The target is a hemerythrin-like domain-containing protein from Bacteria.

Target sequence: MEIVKWRAEYATLVAEFDEEHKQIVRLINELYNGLKEEQAEEVVKDALQELVEYTHFHFDHEERLMRRFLYPGYTEQKRQHDSFRSTINDVNAMVEQGVTGMGLPLLQMLREWLVTHILEVDKKYGTFFRDKGFG

Starting binder sequence: SVLEKRARVYLKIIMLRPKKGPPRNIKTEEEWKEWAISYVKAEAEALKKKGILTEAEAKELIRLFVKRLNAQ

The two are predicted to dock like this:
């Protein structure tokens, strides 16, 4: 079951990043299904940890390329990435401490942020990187 | 406390959400702060109506936001 479905309009047309965005969507759906099916606490913790780790990897990868090619939007992108990093780390820490109530509504709010970030912010770099011959 | 921890996390997530910014007629920092407090109150009320936050948690969330604004 999918709370987020990949759509063609999400594509930045930078193939490596589009695959990473698809992986984030899959990890969100896996966490959603674990929560919905009330799977064991450890299974849900593992799914959240995997989403957290992959998100850090993805943001690091984007930021490295933005710096390498002097993307003019780098500072604003990093600011938004850092805000999300701080938030998802706090969510993960609370789950590790056994704090309850980190359920489906919280995941839906995180999903909205990630999808909006891809649609409005990440797509802007697609044109830039393709103009540099990266793709 | 659990109440305070939950309030802090939901406040952070409310503040993460992309939005188009305040109404165009806002011209001062004080008007911006008033709008921001109203926005956070509306979001906290929505979460309370959905049964996600208790009344106490929503109040703590708003208190934390106002405290943060006043520290600036």

Every structure and every outcome below comes from a prediction model's view of the interface; none has been tested by experiment.

## Design 1: V9F/L16Q/P18F

Two edits fall in the binder's helix 1, V9F and L16Q, and P18F lies in the loop just after it. Together they rank worse than the starting design, which stays the running best. In that design, Val9 packs against the target's Met94, Leu16 sits among Ser83, Phe84, Thr87 and Trp113, and Pro18 touches Thr116. With the edits, the model no longer places the binder confidently, so no new contacts can be read. Polar Gln16 probably suits the largely hydrophobic surroundings of Leu16 poorly, but the three edits can't be separated.

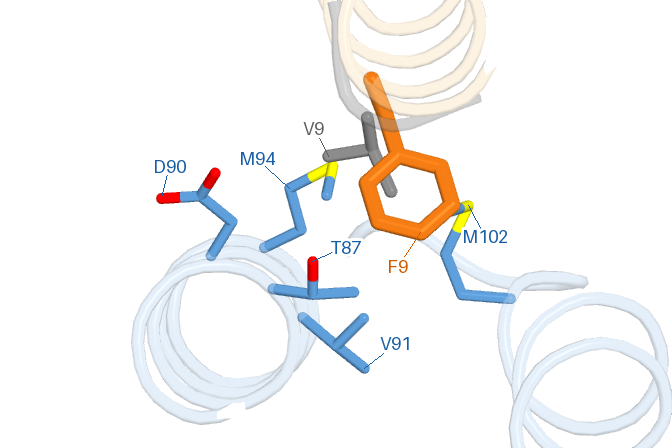
Close-up of V9F with the target's Thr87, Asp90, Val91, Met94 and Met102; the old side chain is gray, the new one orange and the target's residues blue. Here and below, any dashes link polar atoms that lie close in one sampled model; only those that persist from model to model count as bonds in the text.

## Design 2: K5L/V9A/Y10D

All three edits sit on helix 1. The calculation disfavors the set, and the starting design remains the running best. Before the change, Lys5 hydrogen-bonds to the target's Gln97, Val9 packs on Met94, and Tyr10 both covers Leu106 and Met109 and hydrogen-bonds to the backbone of Gly101. Afterwards the pose is too uncertain to interpret. Y10D swaps a large aromatic ring for a small charged group beside hydrophobic residues, a likely contributor, though not one this design isolates.

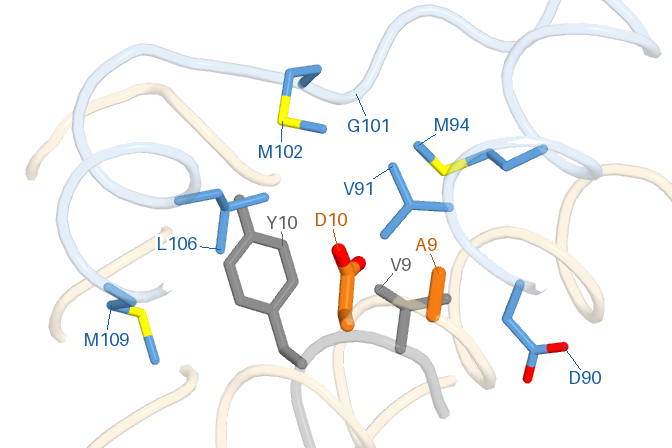
Close-up of V9A and Y10D with the target's Asp90, Val91, Met94, Gly101, Met102, Leu106 and Met109.

## Design 3: K5Q/Y10F/I52S

Here K5Q and Y10F change helix 1, while I52S changes a loop further along the binder. The set brings a predicted gain, and all three edits carry forward into a new running best. Gln5 gives up the hydrogen bond to the target's Gln97 and packs on Met94 instead. Phe10 loses the hydrogen bond to Gly101 and moves its packing from Leu106 and Met109 to Met102 and Pro105. Ser52 keeps only a marginal contact with Pro105, where Ile52 had packed. Elsewhere, the binder's Arg6 gains contact with Met102 and Pro18 with Glu112. The aromatic ring at position 10 still finds hydrophobic partners, which may help, but credit belongs to the set.

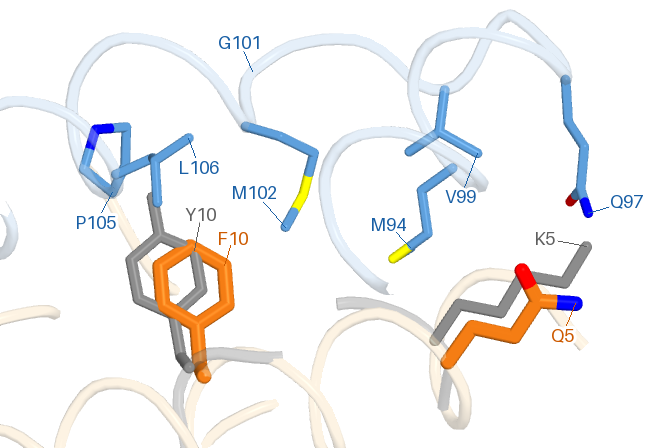
Close-up of Y10F and K5Q with the target's Met94, Gln97, Val99, Gly101, Met102, Pro105 and Leu106.

## Design 4: K12E

This single edit reverses the charge at the middle of helix 1. Predicted affinity is far lower, and the edit is dropped. In the running best, Lys12 forms a salt bridge with the target's Asp90, hydrogen-bonds to Ser86 and packs on Thr87. Glu12 would bring a negative charge towards Asp90, and repulsion is the simplest inference for the loss. The model offers no reliable pose to confirm it.

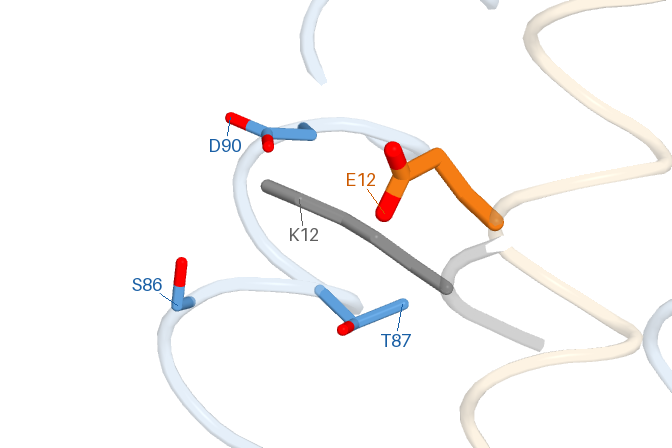
Close-up of K12E with the target's Ser86, Thr87 and Asp90.

## Design 5: I13W

I13W puts the largest natural side chain at a helix 1 position facing the target. It ranks far worse, so Ile13 stays. Ile13 packs on the target's Met109 in the running best; with Trp13, confidence in the pose is lost. Both side chains are hydrophobic, so size is the likelier problem: the indole may be too bulky for this part of the interface.

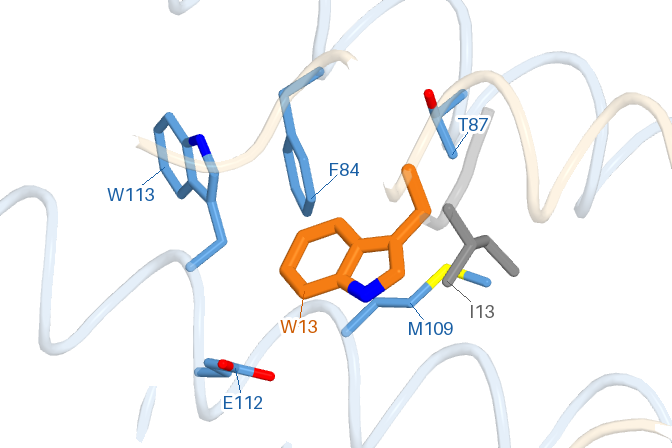
Close-up of I13W with the target's Phe84, Thr87, Met109, Glu112 and Trp113.

## Design 6: L16Y

Near the end of helix 1, L16Y replaces a compact aliphatic side chain with a larger aromatic one. The modelled interaction gets much weaker, and the running best is unchanged. Leu16 is well surrounded there, touching the target's Ser83, Phe84, Thr87, Met109 and Trp113. Tyr16 yields no dependable pose. A plausible reading is that a site this enclosed has little room for a bigger, more polar ring.

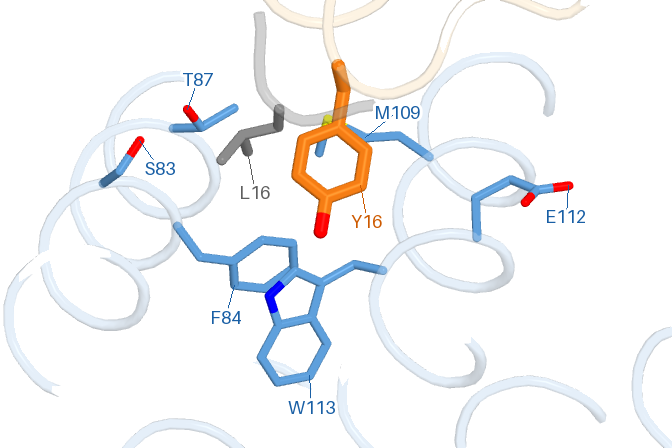
Close-up of L16Y with the target's Ser83, Phe84, Thr87, Met109, Glu112 and Trp113.

## Design 7: V9P/P18V/S52A

V9P introduces a proline within helix 1, P18V removes one from the following loop, and S52A trims a hydroxyl from a later loop. The combination is strongly disfavored by the calculation and is not kept. Val9 had packed on the target's Met94 and Met102, and Pro18 on Glu112, Trp113 and Thr116, while Ser52 was only marginally near Pro105. None of the new contacts can be trusted. Proline tends to disrupt helices, which makes V9P a reasonable suspect, but the design doesn't single it out.

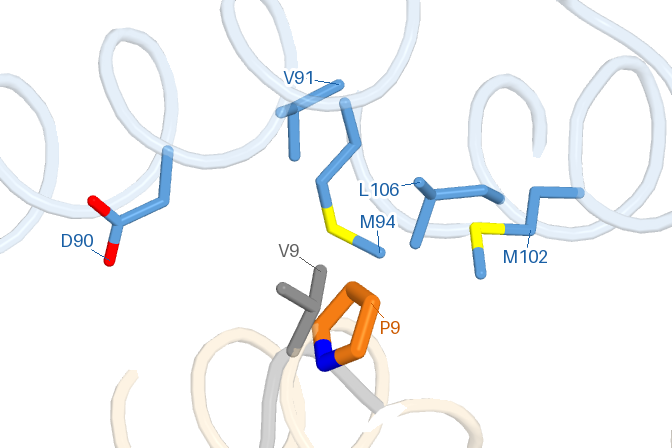
Close-up of V9P with the target's Asp90, Val91, Met94, Met102 and Leu106.

## Design 8: K12R/I13L/L16D

Three helix 1 positions change at once: K12R keeps its charge, I13L keeps its hydrophobic character, and L16D turns a greasy side chain into an acidic one. The result is a large predicted loss, leaving the running best in place. The old contacts are Lys12 with the target's Ser86, Thr87 and Asp90, Ile13 with Met109, and Leu16 with Ser83, Phe84, Thr87, Met109 and Trp113. The new pose is unreliable. Asp16 is the most drastic change in chemistry and would be poorly matched to Phe84, Met109 and Trp113, though its share of the loss remains unproven.

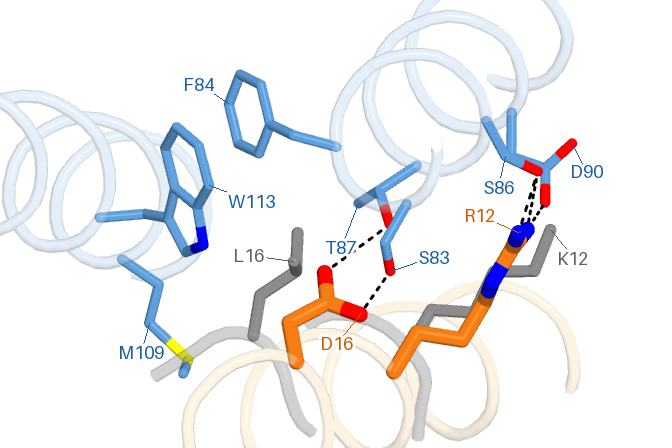
Close-up of L16D and K12R with the target's Ser83, Phe84, Ser86, Thr87, Asp90, Met109 and Trp113.

## Design 9: R17M

R17M exchanges a charged side chain for a flexible hydrophobic one in the loop after helix 1. It ranks far better on its own and becomes the running best. Arg17 had made a salt bridge with the target's Glu112; Met17 packs on Gln108 and Met109 instead. The acidic residue isn't left unpaired, because the binder's Arg24 now bridges to Glu112. Arg8 also gains a salt bridge with Asp90, and Ile13 adds contact with Pro105, while Arg6 loses Met102. The gain probably reflects added hydrophobic packing with the charge on Glu112 still answered.

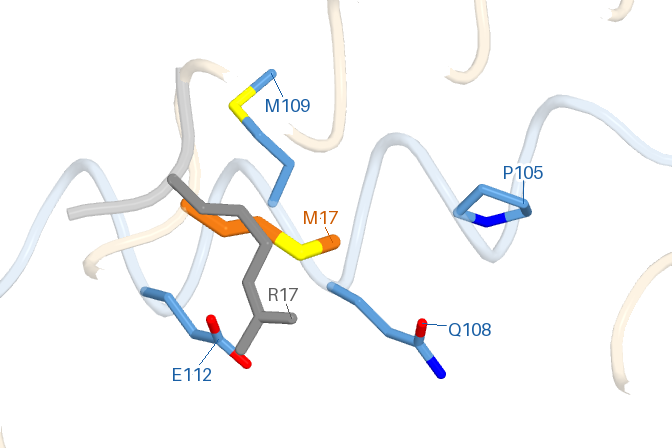
Close-up of R17M with the target's Pro105, Gln108, Met109 and Glu112.

## Design 10: L47G

L47G strips the side chain from a position in helix 2. Predicted affinity falls sharply, and the edit is not carried forward. Leu47 had only marginal contact with the target's Thr100 and Gly101, and Gly47 has no steady contact at all. The salt bridges from Arg8 to Asp90 and from Arg24 to Glu112 disappear too, as does Lys12's packing on Ser86. Arg6 gains Val99 and Met102, and Met17 gains Glu112. So little direct contact is lost at position 47 that an indirect cause seems likelier: glycine makes helices more flexible.

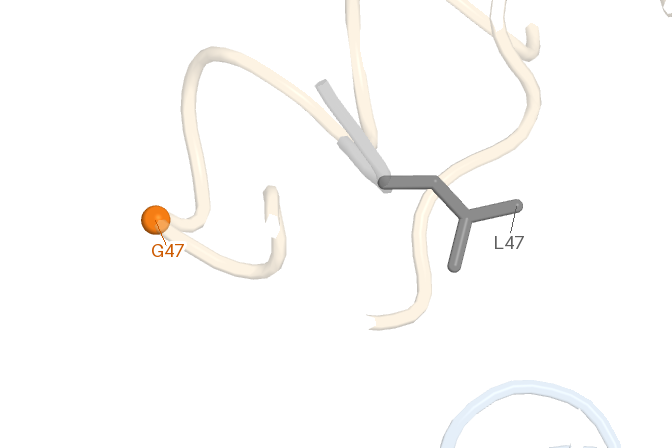
Close-up of L47G, with the old binder laid onto the new pose; no target residue is close enough to be drawn.

## Design 11: I13M/M17F/Y39I

The edits I13M in helix 1, M17F in the next loop and Y39I in helix 2 all swap one sizeable side chain for another. The calculation sees essentially no change, so the running best stays as it was. The binder shifts on the target. Met13 reaches Thr87, Leu106, Met109 and Leu110, where Ile13 had touched Pro105 and Met109. Phe17 keeps Met109 and trades Gln108 for Glu112 and Trp113. Ile39 packs on Met109 but loses Tyr39's hydrogen bond to Gln108. New hydrophobic contacts may offset the lost polar one.

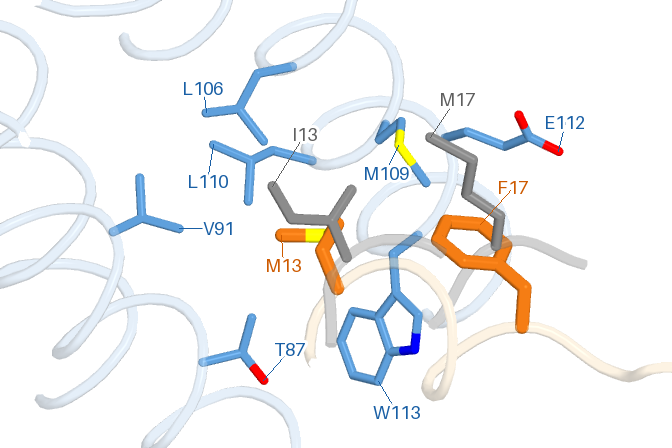
Close-up of I13M and M17F with the target's Thr87, Val91, Leu106, Met109, Leu110, Glu112 and Trp113.

## Design 12: E43Q

E43Q removes a negative charge from helix 2 while nearly preserving the side chain's size. It ranks far worse, and Glu43 is retained. That residue lies only marginally near the target's Pro105, and Gln43 makes no steady contact. Lys12 loses Ser86, Ile13 loses Pro105 and Met17 loses Gln108, while Arg6 gains Val99 and Met17 gains Glu112. These modest exchanges don't explain so large a predicted loss.

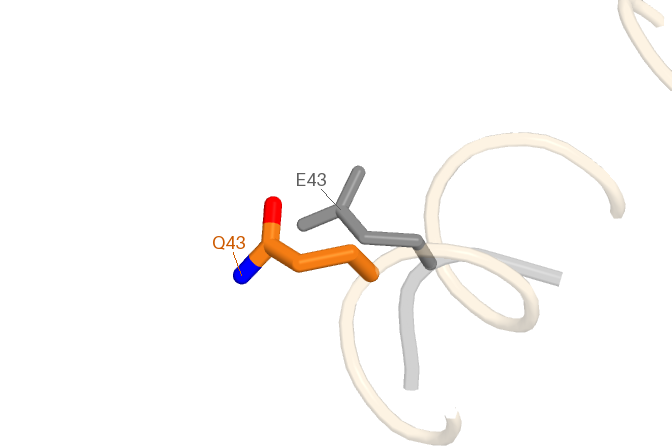
Close-up of E43Q, with the old binder laid onto the new pose; no target residue is close enough to be drawn.

## Design 13: F10Y/I13L/P23Y

F10Y restores the starting residue in helix 1, I13L reshapes an aliphatic side chain one residue along, and P23Y adds an aromatic in a loop. The set is favored by the calculation, and all three edits enter the new running best. Tyr10 packs on the target's Met102 and Pro105, just as Phe10 did. Leu13 keeps Pro105 and Met109 and adds Thr87, Val91 and Leu106. Tyr23 packs on Glu112, where Pro23 had no steady contact. Tyr39 also gains packing on Gln108, while Lys12 loses its packing on Ser86. Broader hydrophobic contact at position 13 may contribute, but the gain is shared.

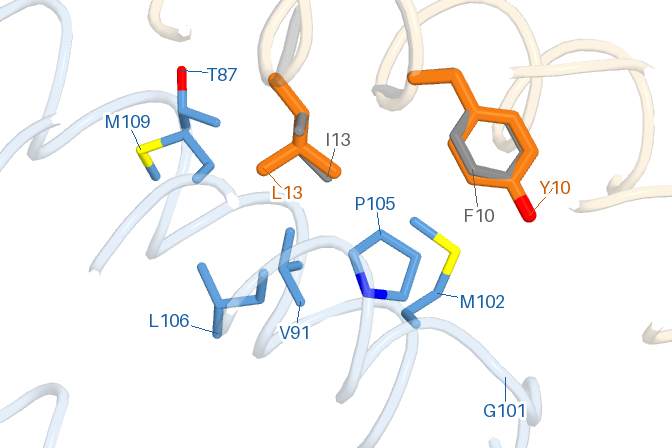
Close-up of I13L and F10Y with the target's Thr87, Val91, Gly101, Met102, Pro105, Leu106 and Met109.

## Design 14: R24Y/Y39T/L47Q

R24Y alters a loop, while Y39T and L47Q alter helix 2. This set gives a large predicted loss and is discarded. Tyr24 still packs on the target's Glu112 but can't replace Arg24's salt bridge. Thr39 loses both the hydrogen bond to Gln108 and the packing on it. Gln47 actually packs on Gly101, which Leu47 only grazed. Further off, Leu16 loses Trp113 and Met17 loses Gln108. The missing charge pair and the shorter side chain at 39 are plausible causes that can't be told apart.

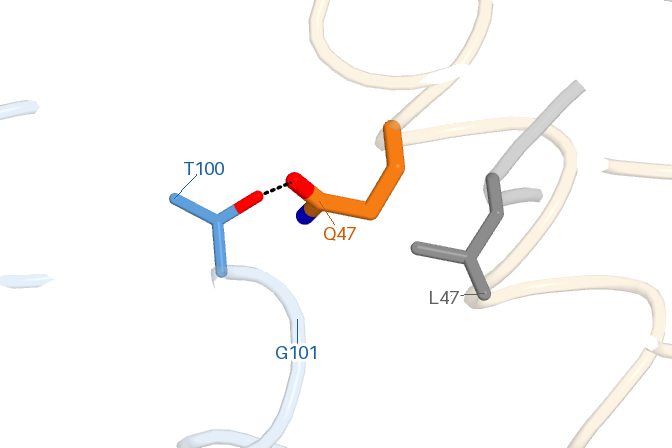
Close-up of L47Q with the target's Thr100 and Gly101.

## Design 15: L13H/Y23H/Y39K

Histidine replaces Leu13 in helix 1 and Tyr23 in a loop, and lysine replaces Tyr39 in helix 2. The modelled interaction weakens greatly, and the running best holds. Leu13 had packed on the target's Thr87, Val91, Pro105, Leu106 and Met109, Tyr23 on Glu112, and Tyr39 had both packed on and hydrogen-bonded to Gln108. No confident arrangement replaces them. A polar His13 is a poor match for that mostly hydrophobic group, which may account for part of the loss.

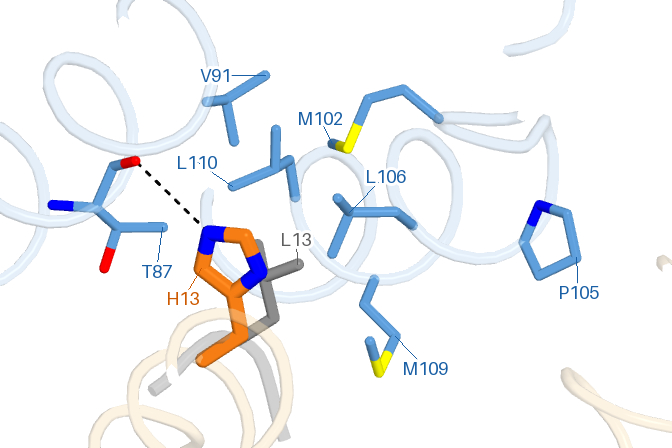
Close-up of L13H with the target's Thr87, Val91, Met102, Pro105, Leu106, Met109 and Leu110.

## Design 16: R8K/Y23Q/E34K

R8K keeps a positive charge in helix 1, Y23Q makes a loop residue smaller, and E34K reverses a charge in helix 2. Predicted affinity is about level with the running best, which is kept. Lys8 comes only marginally close to the target's Asp90, where Arg8 had a salt bridge. Gln23 still packs on Glu112, and position 34 has no steady target contact with either residue. Lys12 regains packing on Ser86, which may help balance the weaker contact at position 8.

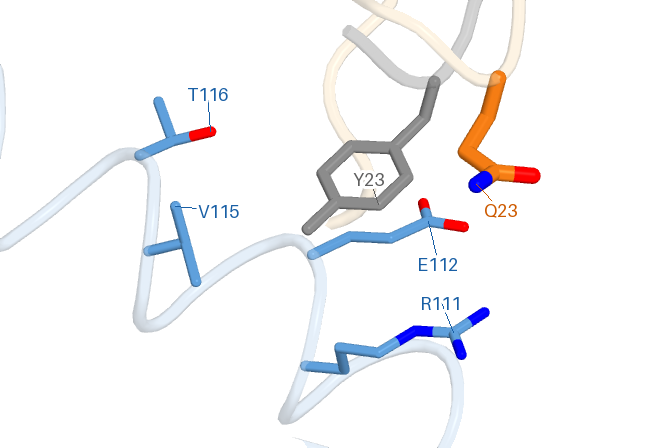
Close-up of Y23Q with the target's Arg111, Glu112, Val115 and Thr116.

## Design 17: Y39M

Y39M replaces a helix 2 tyrosine with a flexible hydrophobic side chain. Alone, it produces a predicted loss, so Tyr39 remains. Tyr39 hydrogen-bonds to the target's Gln108 and packs on it; Met39 retains only a marginal contact. Methionine can't replace the tyrosine hydroxyl's hydrogen bonding, which probably matters beside a polar glutamine.

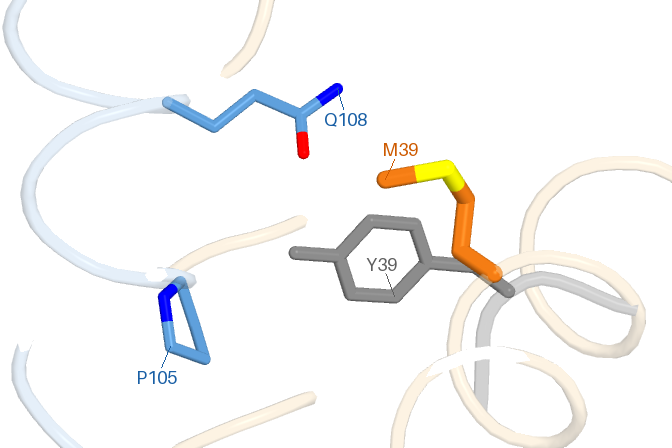
Close-up of Y39M with the target's Pro105 and Gln108.

## Design 18: L13I/P22E/S52I

L13I and S52I return two positions to their starting residues, in helix 1 and a loop, and P22E places an acid in another loop. The set ranks about the same as the running best and isn't adopted. Ile13 keeps the target's Pro105 and Met109 but gives up Thr87, Val91 and Leu106. Ile52 loses Ser52's hydrogen bond to Thr100, staying marginally near it and Gly101. Glu22 is marginally near Val115. Lys12 gains Ser86 and Leu47 gains Gly101, while Arg6 loses Met94. These small gains and losses may roughly cancel.

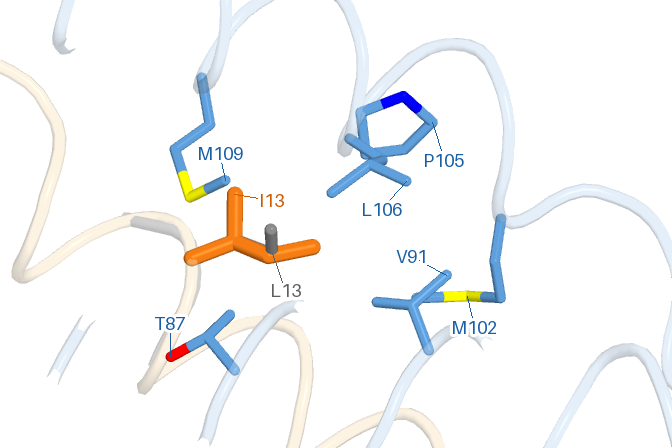
Close-up of L13I with the target's Thr87, Val91, Met102, Pro105, Leu106 and Met109.

## The final design

The overall best is design 13, predicted to be far better than the start. It differs from the starting binder by K5Q, I13L, R17M, P23Y and I52S, with Tyr10 back at its original identity.

Final binder sequence: SVLEQRARVYLKLIMLMPKKGPYRNIKTEEEWKEWAISYVKAEAEALKKKGSLTEAEAKELIRLFVKRLNAQ

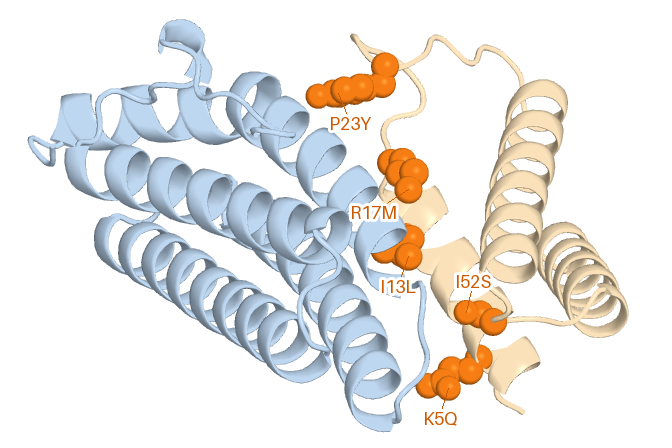
The whole final complex, with the target in pale blue, the binder in pale orange and the side chains that differ from the start as orange spheres.

## What this target wants from a binder

The predictions favor a helix 1 with a hydrophobic face flanked by positive charge. Position 13 wants a mid-sized aliphatic side chain: Leu sits in the best design, Ile and Met appear in sets that roughly hold level, and Trp alone is strongly disfavored. Leu16 should stay, since Tyr alone costs a great deal and the sets carrying Gln or Asp also lose. Val9 is best left alone, although Phe, Ala and Pro were tried only in company. Position 10 appears to accept either Tyr or Phe; Asp appears only in a losing set.

Lys12 answers the target's Asp90, and an acid there is clearly disfavored; Arg is untested alone. At position 17, Met is clearly preferred to Arg, with Arg24 left to pair with Glu112. Tyr39 suits Gln108 better than Met does.

The predictions also advise against L47G and E43Q in helix 2, even though neither residue has more than marginal contact with the target. Loop positions 23 and 52 look more tolerant, but their edits were never isolated. Above all, avoid acids facing Asp90, polar groups in the hydrophobic patch, and oversized rings at positions 13 and 16.